Editing a minibinder against human UPF0696 protein C11orf68

Target sequence: EDGFTAEHLAAEAMAADMDPWLVFDARTTPATELDAWLAKYPPSQVTRYGDPGSPNSEPVGWIAVYGQGYSPNSGDVQGLQAAWEALQTSGRPITPGTLRQLAITHHVLSGKWLMHLAPGFKLDHAWAGIARAVVEGQLQVAKVSPRAKEGGRQVICVYTDDFTDRLGVLEADSAIRAAGIKCLLTYKPDVYTYLGIYRANRWHLCPTLYESRFQLGGSARGSRVLDRANNVELT

Starting binder: SEELIEKIEELLWKAYRLLWKAFYLGDPEAFREVLELIREAWELLREAEEKGDEELIEEAEELLKEAEELLEEIEKKLEE

Backbone model:
Amino acid sequence: EDGFTAEHLAAEAMAADMDPWLVFDARTTPATELDAWLAKYPPSQVTRYGDPGSPNSEPVGWIAVYGQGYSPNSGDVQGLQAAWEALQTSGRPITPGTLRQLAITHHVLSGKWLMHLAPGFKLDHAWAGIARAVVEGQLQVAKVSPRAKEGGRQVICVYTDDFTDRLGVLEADSAIRAAGIKCLLTYKPDVYTYLGIYRANRWHLCPTLYESRFQLGGSARGSRVLDRANNVELT
Amino acid sequence: SEELIEKIEELLWKAYRLLWKAFYLGDPEAFREVLELIREAWELLREAEEKGDEELIEEAEELLKEAEELLEEIEKKLEE
């Protein structure tokens, strides 16, 4: 077995980032137009490359909703990448703590909750709930992948500003659950994405900081959140 | 077929490195050119390994020579 499967998946993810996005931007579009936009572009029917019969005729990398308070701040990504290259040649150990410190030093603090759903009504319904939460201000920004030609699960990403702000990350989890989402969520800081570090990487780093599992009934929080690094339940 | 497969794998490692470089430098044309080479080489590697046809592998070698020349051109453009 070769080691290129992860690299190929990363390359396709980068391609999606660079292709056009379909965006509902609450900063410039009235909230009353959201439902029509959602009906026009359900993620289960928007195709990655503009297949015949789909609502889009051109490639779409991502479908996104920006909240009214969305203020993009990627931080010092160029400095982060330069420091990462220097670190790799320095002989110093590369650990999760190293990545956290690089992210803090260069102000690349955003992260995202991820959920994977099969194409169909459940995906479209979940996306609509997330999109409304963003436009209503409970969440800041979210995106969902379009339908791939070969099928397979699609991903919804719900962003937070600061992965080191545990309360903020947990509040986003709660807002996702309030939108009726019951599937497994995993949380990944953007620093790993900007450095090209995915699950199968040569440093054996784990980009997932938290897992959230829906919890029915009596819990005040509505979910159980596990800190993967310390194996500690946070809720 | 063993030596050709190694050449394809070395090409893919160079191509993935250049893909990353084009991505973070913000050169979408270079990115797309390298990505298409990766897609073509990946399909060829999988079919060559699966079938083991020596004539298929030899035909692939000409495409690899063209791909290596293109990657060298892209690398020089990205290193200014």

All structures and changes in binding described here are computed predictions, not measurements.

Step 1. F31L shortens a residue in the binder's second helix that rests against target M14, A15 and M18. Is predicted binding stronger or weaker? Result: Weaker, so the starting design stays. The variant cannot be placed reliably on the target, but leucine may be too small to cover this nonpolar patch.

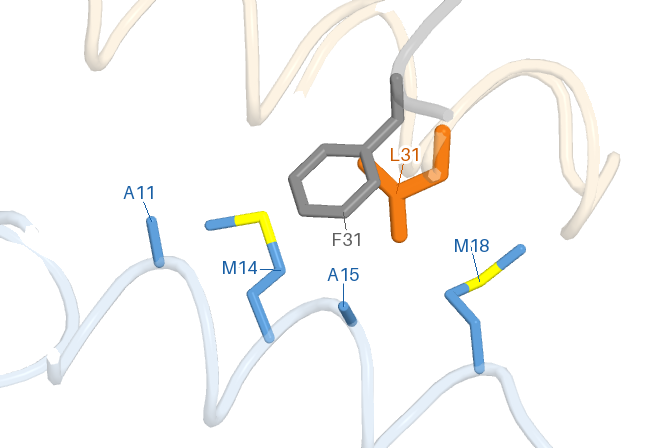
F31L, with the old side chain gray, the new one orange, and target A11, M14, A15 and M18 blue. Here and below, any dashes link polar atoms that lie close in one sampled model; the description keeps to bonds found in a majority of the models.

Step 2. Binder L35, also in the second helix, only grazes target A11, E12 and A15. How would L35F fare against the best design so far? Result: Likely better, and the edit is kept. F35 lies against target H8, A11 and E12. The binder shifts, its W13 reaching target W84 and E85 and its E9 pairing with target R202, so the benefit may come partly from the new seating.

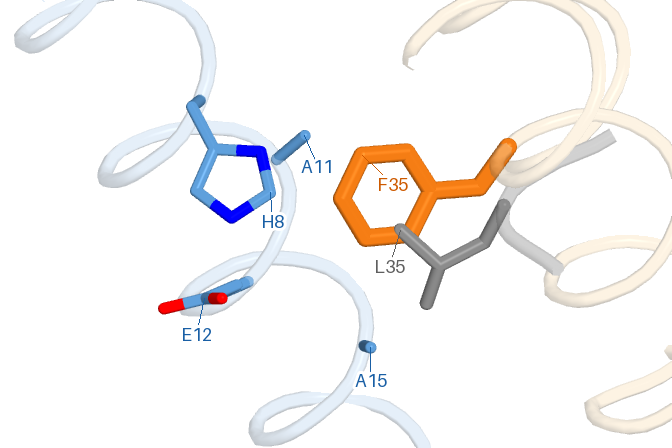
L35F beside target H8, A11, E12 and A15.

Step 3. Binder E10 has no lasting contact, F35 meets target H8, A11 and E12, and binder R46 touches target F4 and pairs with D2. Suppose E10M, F35L and R46M are introduced: what happens to binding? Result: Probably little, and none is kept. M46 still touches target F4, L35 makes only glancing contact and M10 stays free. New contacts from binder W13 and Y16 may offset the losses.

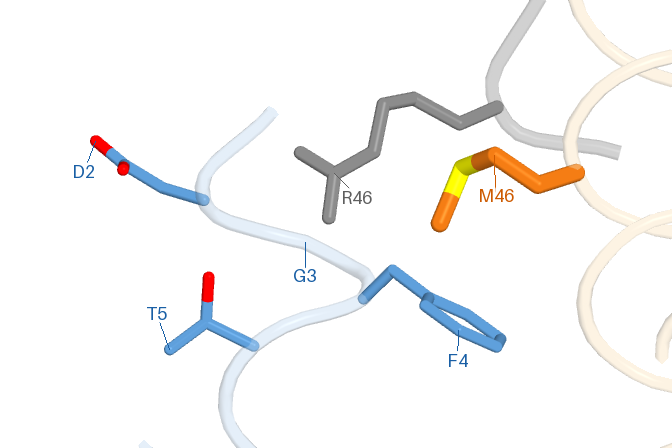
R46M near target D2, G3, F4 and T5.

Step 4. W42Y replaces a ring that hydrogen-bonds to target E7 and covers H8 and A11, while R46I removes the salt bridge to target D2. Is the pair a help or a liability? Result: Neither, by prediction, so it is dropped. Y42 covers the same residues and I46 meets target F4 and H8, which may make up for the lost polar bonds.

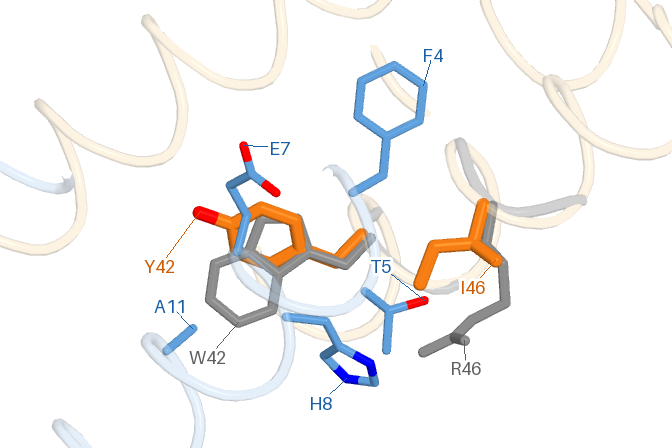
W42Y and R46I near target F4, E7, H8 and A11, with the old binder overlaid on the new pose.

Step 5. Binder P28 touches target M18, and binder F31 spans target M14, A15 and M18. Briefly, what do P28M and F31W do to binding? Result: They are predicted to impair it and are discarded. Both new residues reach target M18, but W31 loses target A15. The larger ring may fit poorly, or losing proline may disturb the start of the helix.

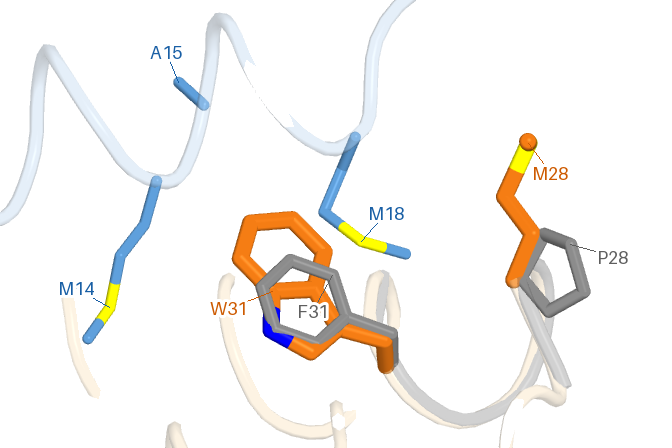
P28M and F31W by target M14, A15 and M18, with the old binder overlaid on the new pose.

Step 6. E10Y changes a first-helix residue with no steady partner, and F35L removes the ring lying on target H8, A11 and E12. Would the binder hold on more firmly? Result: Yes, by prediction, and both edits carry forward. Y10 hydrogen-bonds to target E85 and touches T89, while L35 keeps target A11. Binder K14 also pairs with target E85. Closer engagement of the first helix may explain the gain, though neither edit is tested alone.

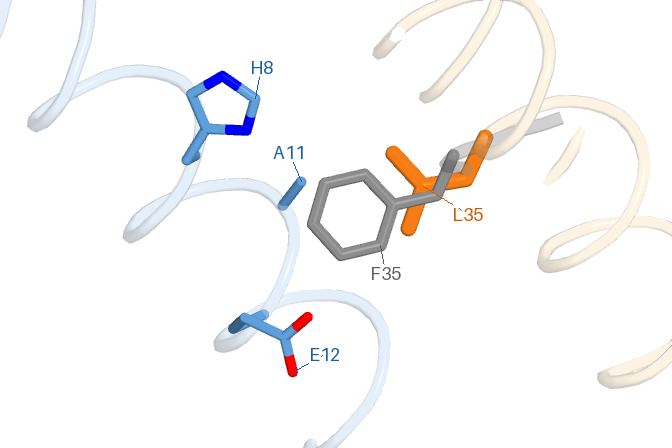
F35L beside target H8, A11 and E12.

Step 7. Binder Y10 contacts target E85 and T89, while binder E43 has no regular partner. With Y10M and E43M, is modelled binding stronger or weaker? Result: About equal, so neither stays. M10 loses those contacts and M43 just brushes target H8. A new hydrogen bond from binder R17 to target Q81 may compensate.

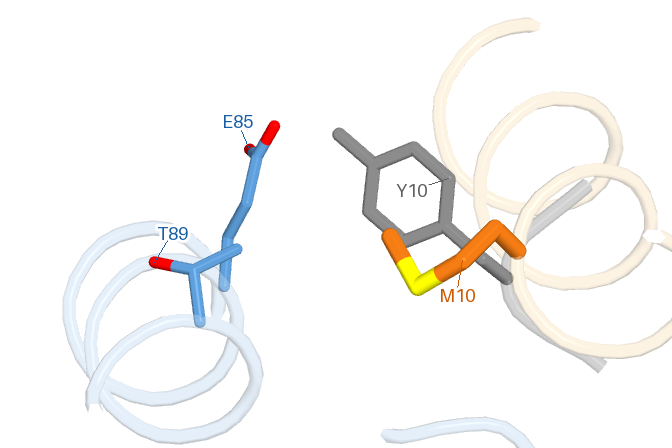
Y10M near target E85 and T89.

Step 8. Y10M again removes the ring at target E85 and T89, and L35A trims a side chain resting on target A11. How would this variant fare? Result: Likely on par with the best design so far, which stands. M10 grazes target T89 and A35 has no steady contact, while binder R46 gains bonds to target G3 and E7. Bulk at position 35 seems dispensable here.

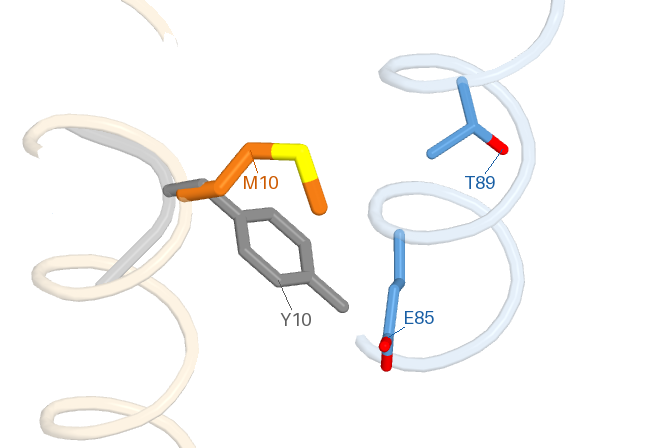
Y10M alongside target E85 and T89.

Step 9. Binder Y10 and K14 both bond to target E85, whereas binder E43 is free. Suppose Y10M, K14M and E43M are made together: what follows? Result: Probably little change in binding, and they are set aside. None of the new methionines makes a firm contact. Binder R39 and R46 gain bonds to target H8 and E7, respectively, perhaps balancing the losses.

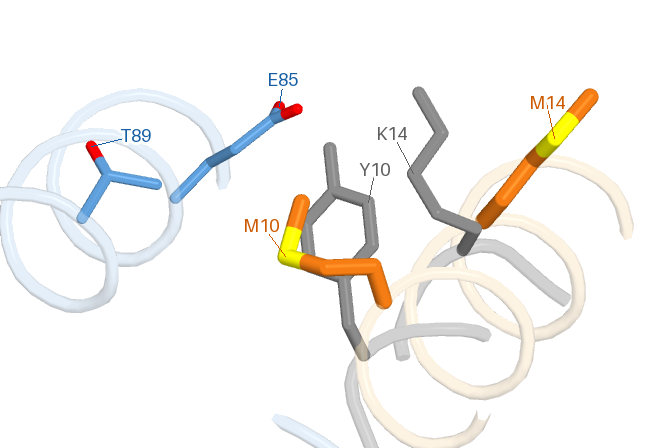
Y10M and K14M near target E85 and T89.

Step 10. Binder W20, in the first helix, sits against target M14, Q81 and Y194, and G26 in the binder's loop skims target M18. Do W20L and G26I help or hinder? Result: They are a large predicted liability and are rejected. No dependable bound structure emerges. Leucine may leave a gap where the broad ring sat, or isoleucine may strain a turn suited to glycine.

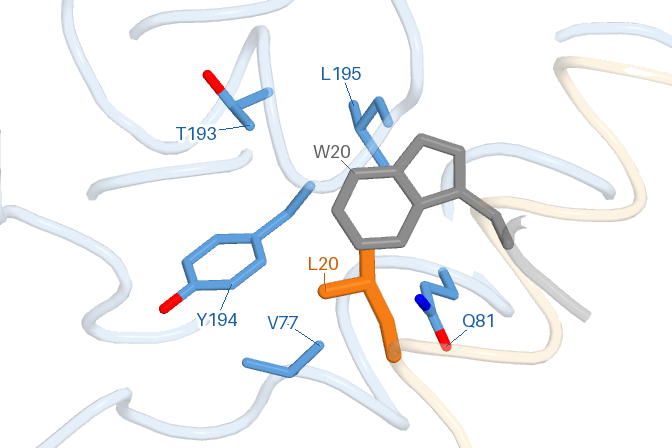
W20L among target V77, Q81, Y194 and L195, with the old binder overlaid on the new pose.

Step 11. Binder Y10 meets target E85 and T89, and binder F31 covers target M14, A15 and M18. In short, what do Y10M and F31Y do? Result: They improve predicted binding, and both are kept. M10 has no steady contact. Y31 covers the same patch and adds a hydrogen bond to the backbone of target A11, while binder R32 pairs with target E12. Preserving the ring while adding a polar anchor may help, but the two edits are not separated.

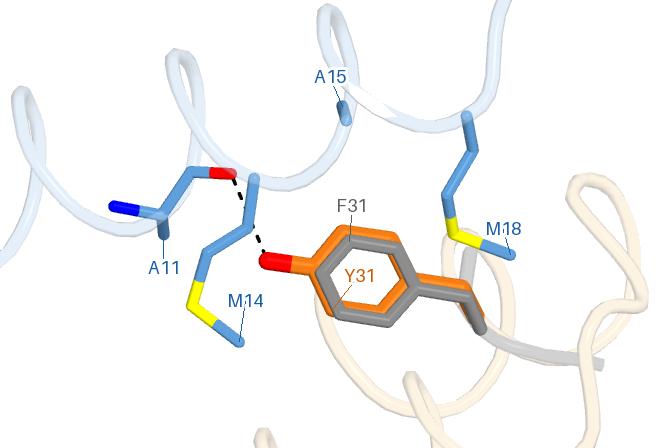
F31Y beside target A11, M14, A15 and M18.

Step 12. Binder W42 lies across target E7, H8 and A11. Would W42Y give a firmer hold? Result: No, the expected hold is about as before, so W42 stays. Y42 loses target A11 but retains E7 and H8, suggesting that a smaller aromatic ring suffices.

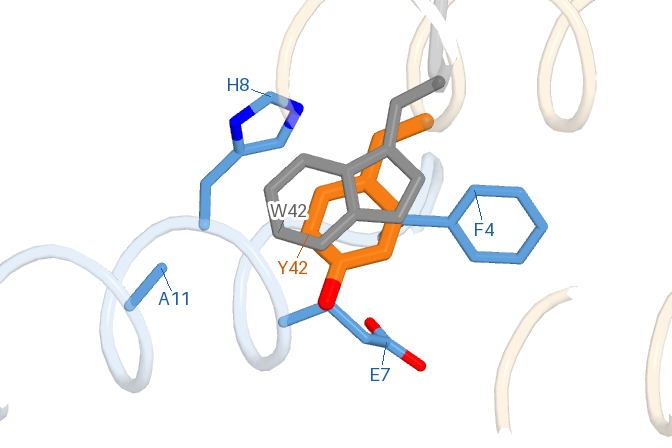
W42Y near target F4, E7, H8 and A11.

Step 13. K7R and K21R change binder residues without lasting contacts, while Y31F removes the hydroxyl bonded to target A11. Is computed binding stronger or weaker? Result: Neither, and the best design so far stands. The new arginines stay free and F31 still covers target M14, A15 and M18. The hydroxyl may matter little, or new contacts, such as binder R32 pairing with target D19, may mask its loss.

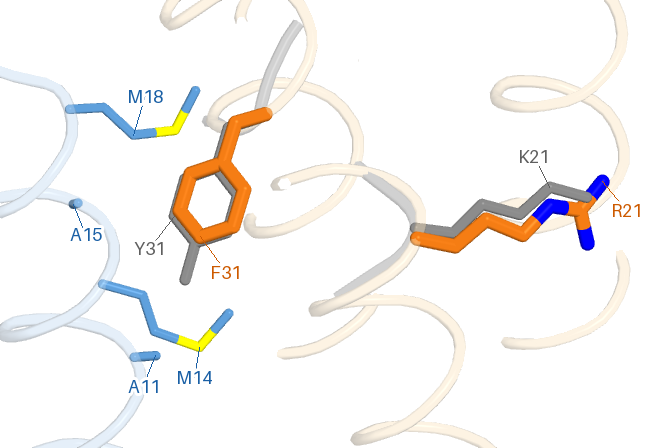
Y31F and K21R, shown with target A11, M14, A15 and M18.

Step 14. Binder F23, late in the first helix, leans on target M14, D17 and M18. How would a binder carrying F23W fare? Result: Likely about the same, so F23 remains. W23 keeps those contacts and hydrogen-bonds to the backbone of target M14, but lost bonds to target Q81 and E12 may cancel any gain.

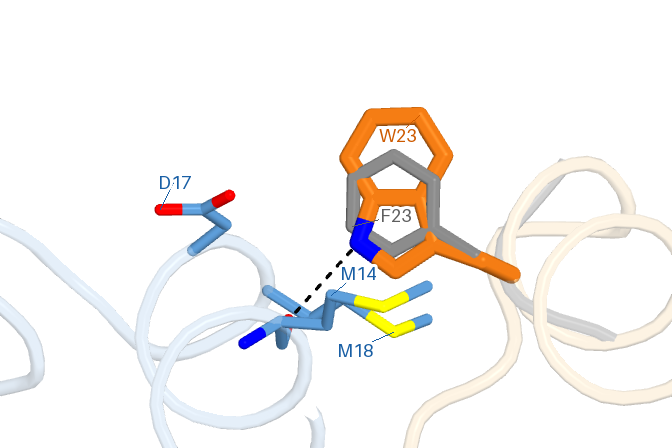
F23W against target M14, D17 and M18.

The best design overall comes from step 11. It differs from the start only by E10M and F31Y, yet is predicted to bind far better, with moderate confidence in the modelled interface.

Final binder: SEELIEKIEMLLWKAYRLLWKAFYLGDPEAYREVLELIREAWELLREAEEKGDEELIEEAEELLKEAEELLEEIEKKLEE

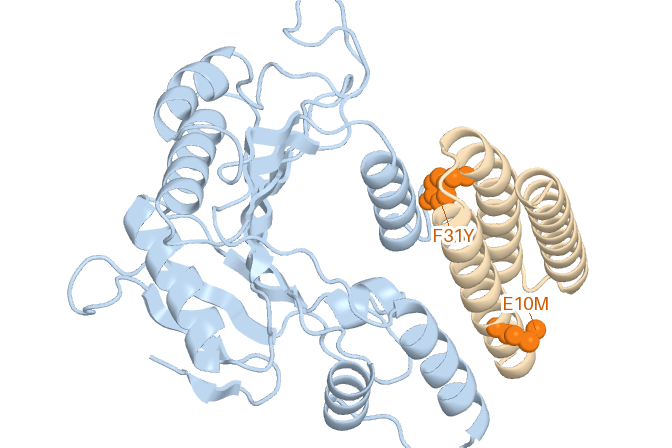
The final complex, with the target pale blue, the binder pale orange, and the E10M and F31Y side chains as orange spheres.

What does this target want from a binder? The predictions favor aromatic residues at binder positions 20, 23 and 31, gathered around target M14 and its neighbors. Position 31 suits tyrosine or phenylalanine, and position 23 accepts phenylalanine or tryptophan. On one flank, binder W13 and Y16 cover target W84, Y194 and L195. On the other, tryptophan or tyrosine at binder position 42 covers target E7 and H8.

Binder E9 adds a salt bridge to target R202, and binder arginines pair with target E12 and E85, though such bonds often change with little predicted effect. Binder positions 10 and 35 tolerate several side chains, depending on context. The predictions argue against leucine at 31, P28M with F31W, and above all W20L with G26I.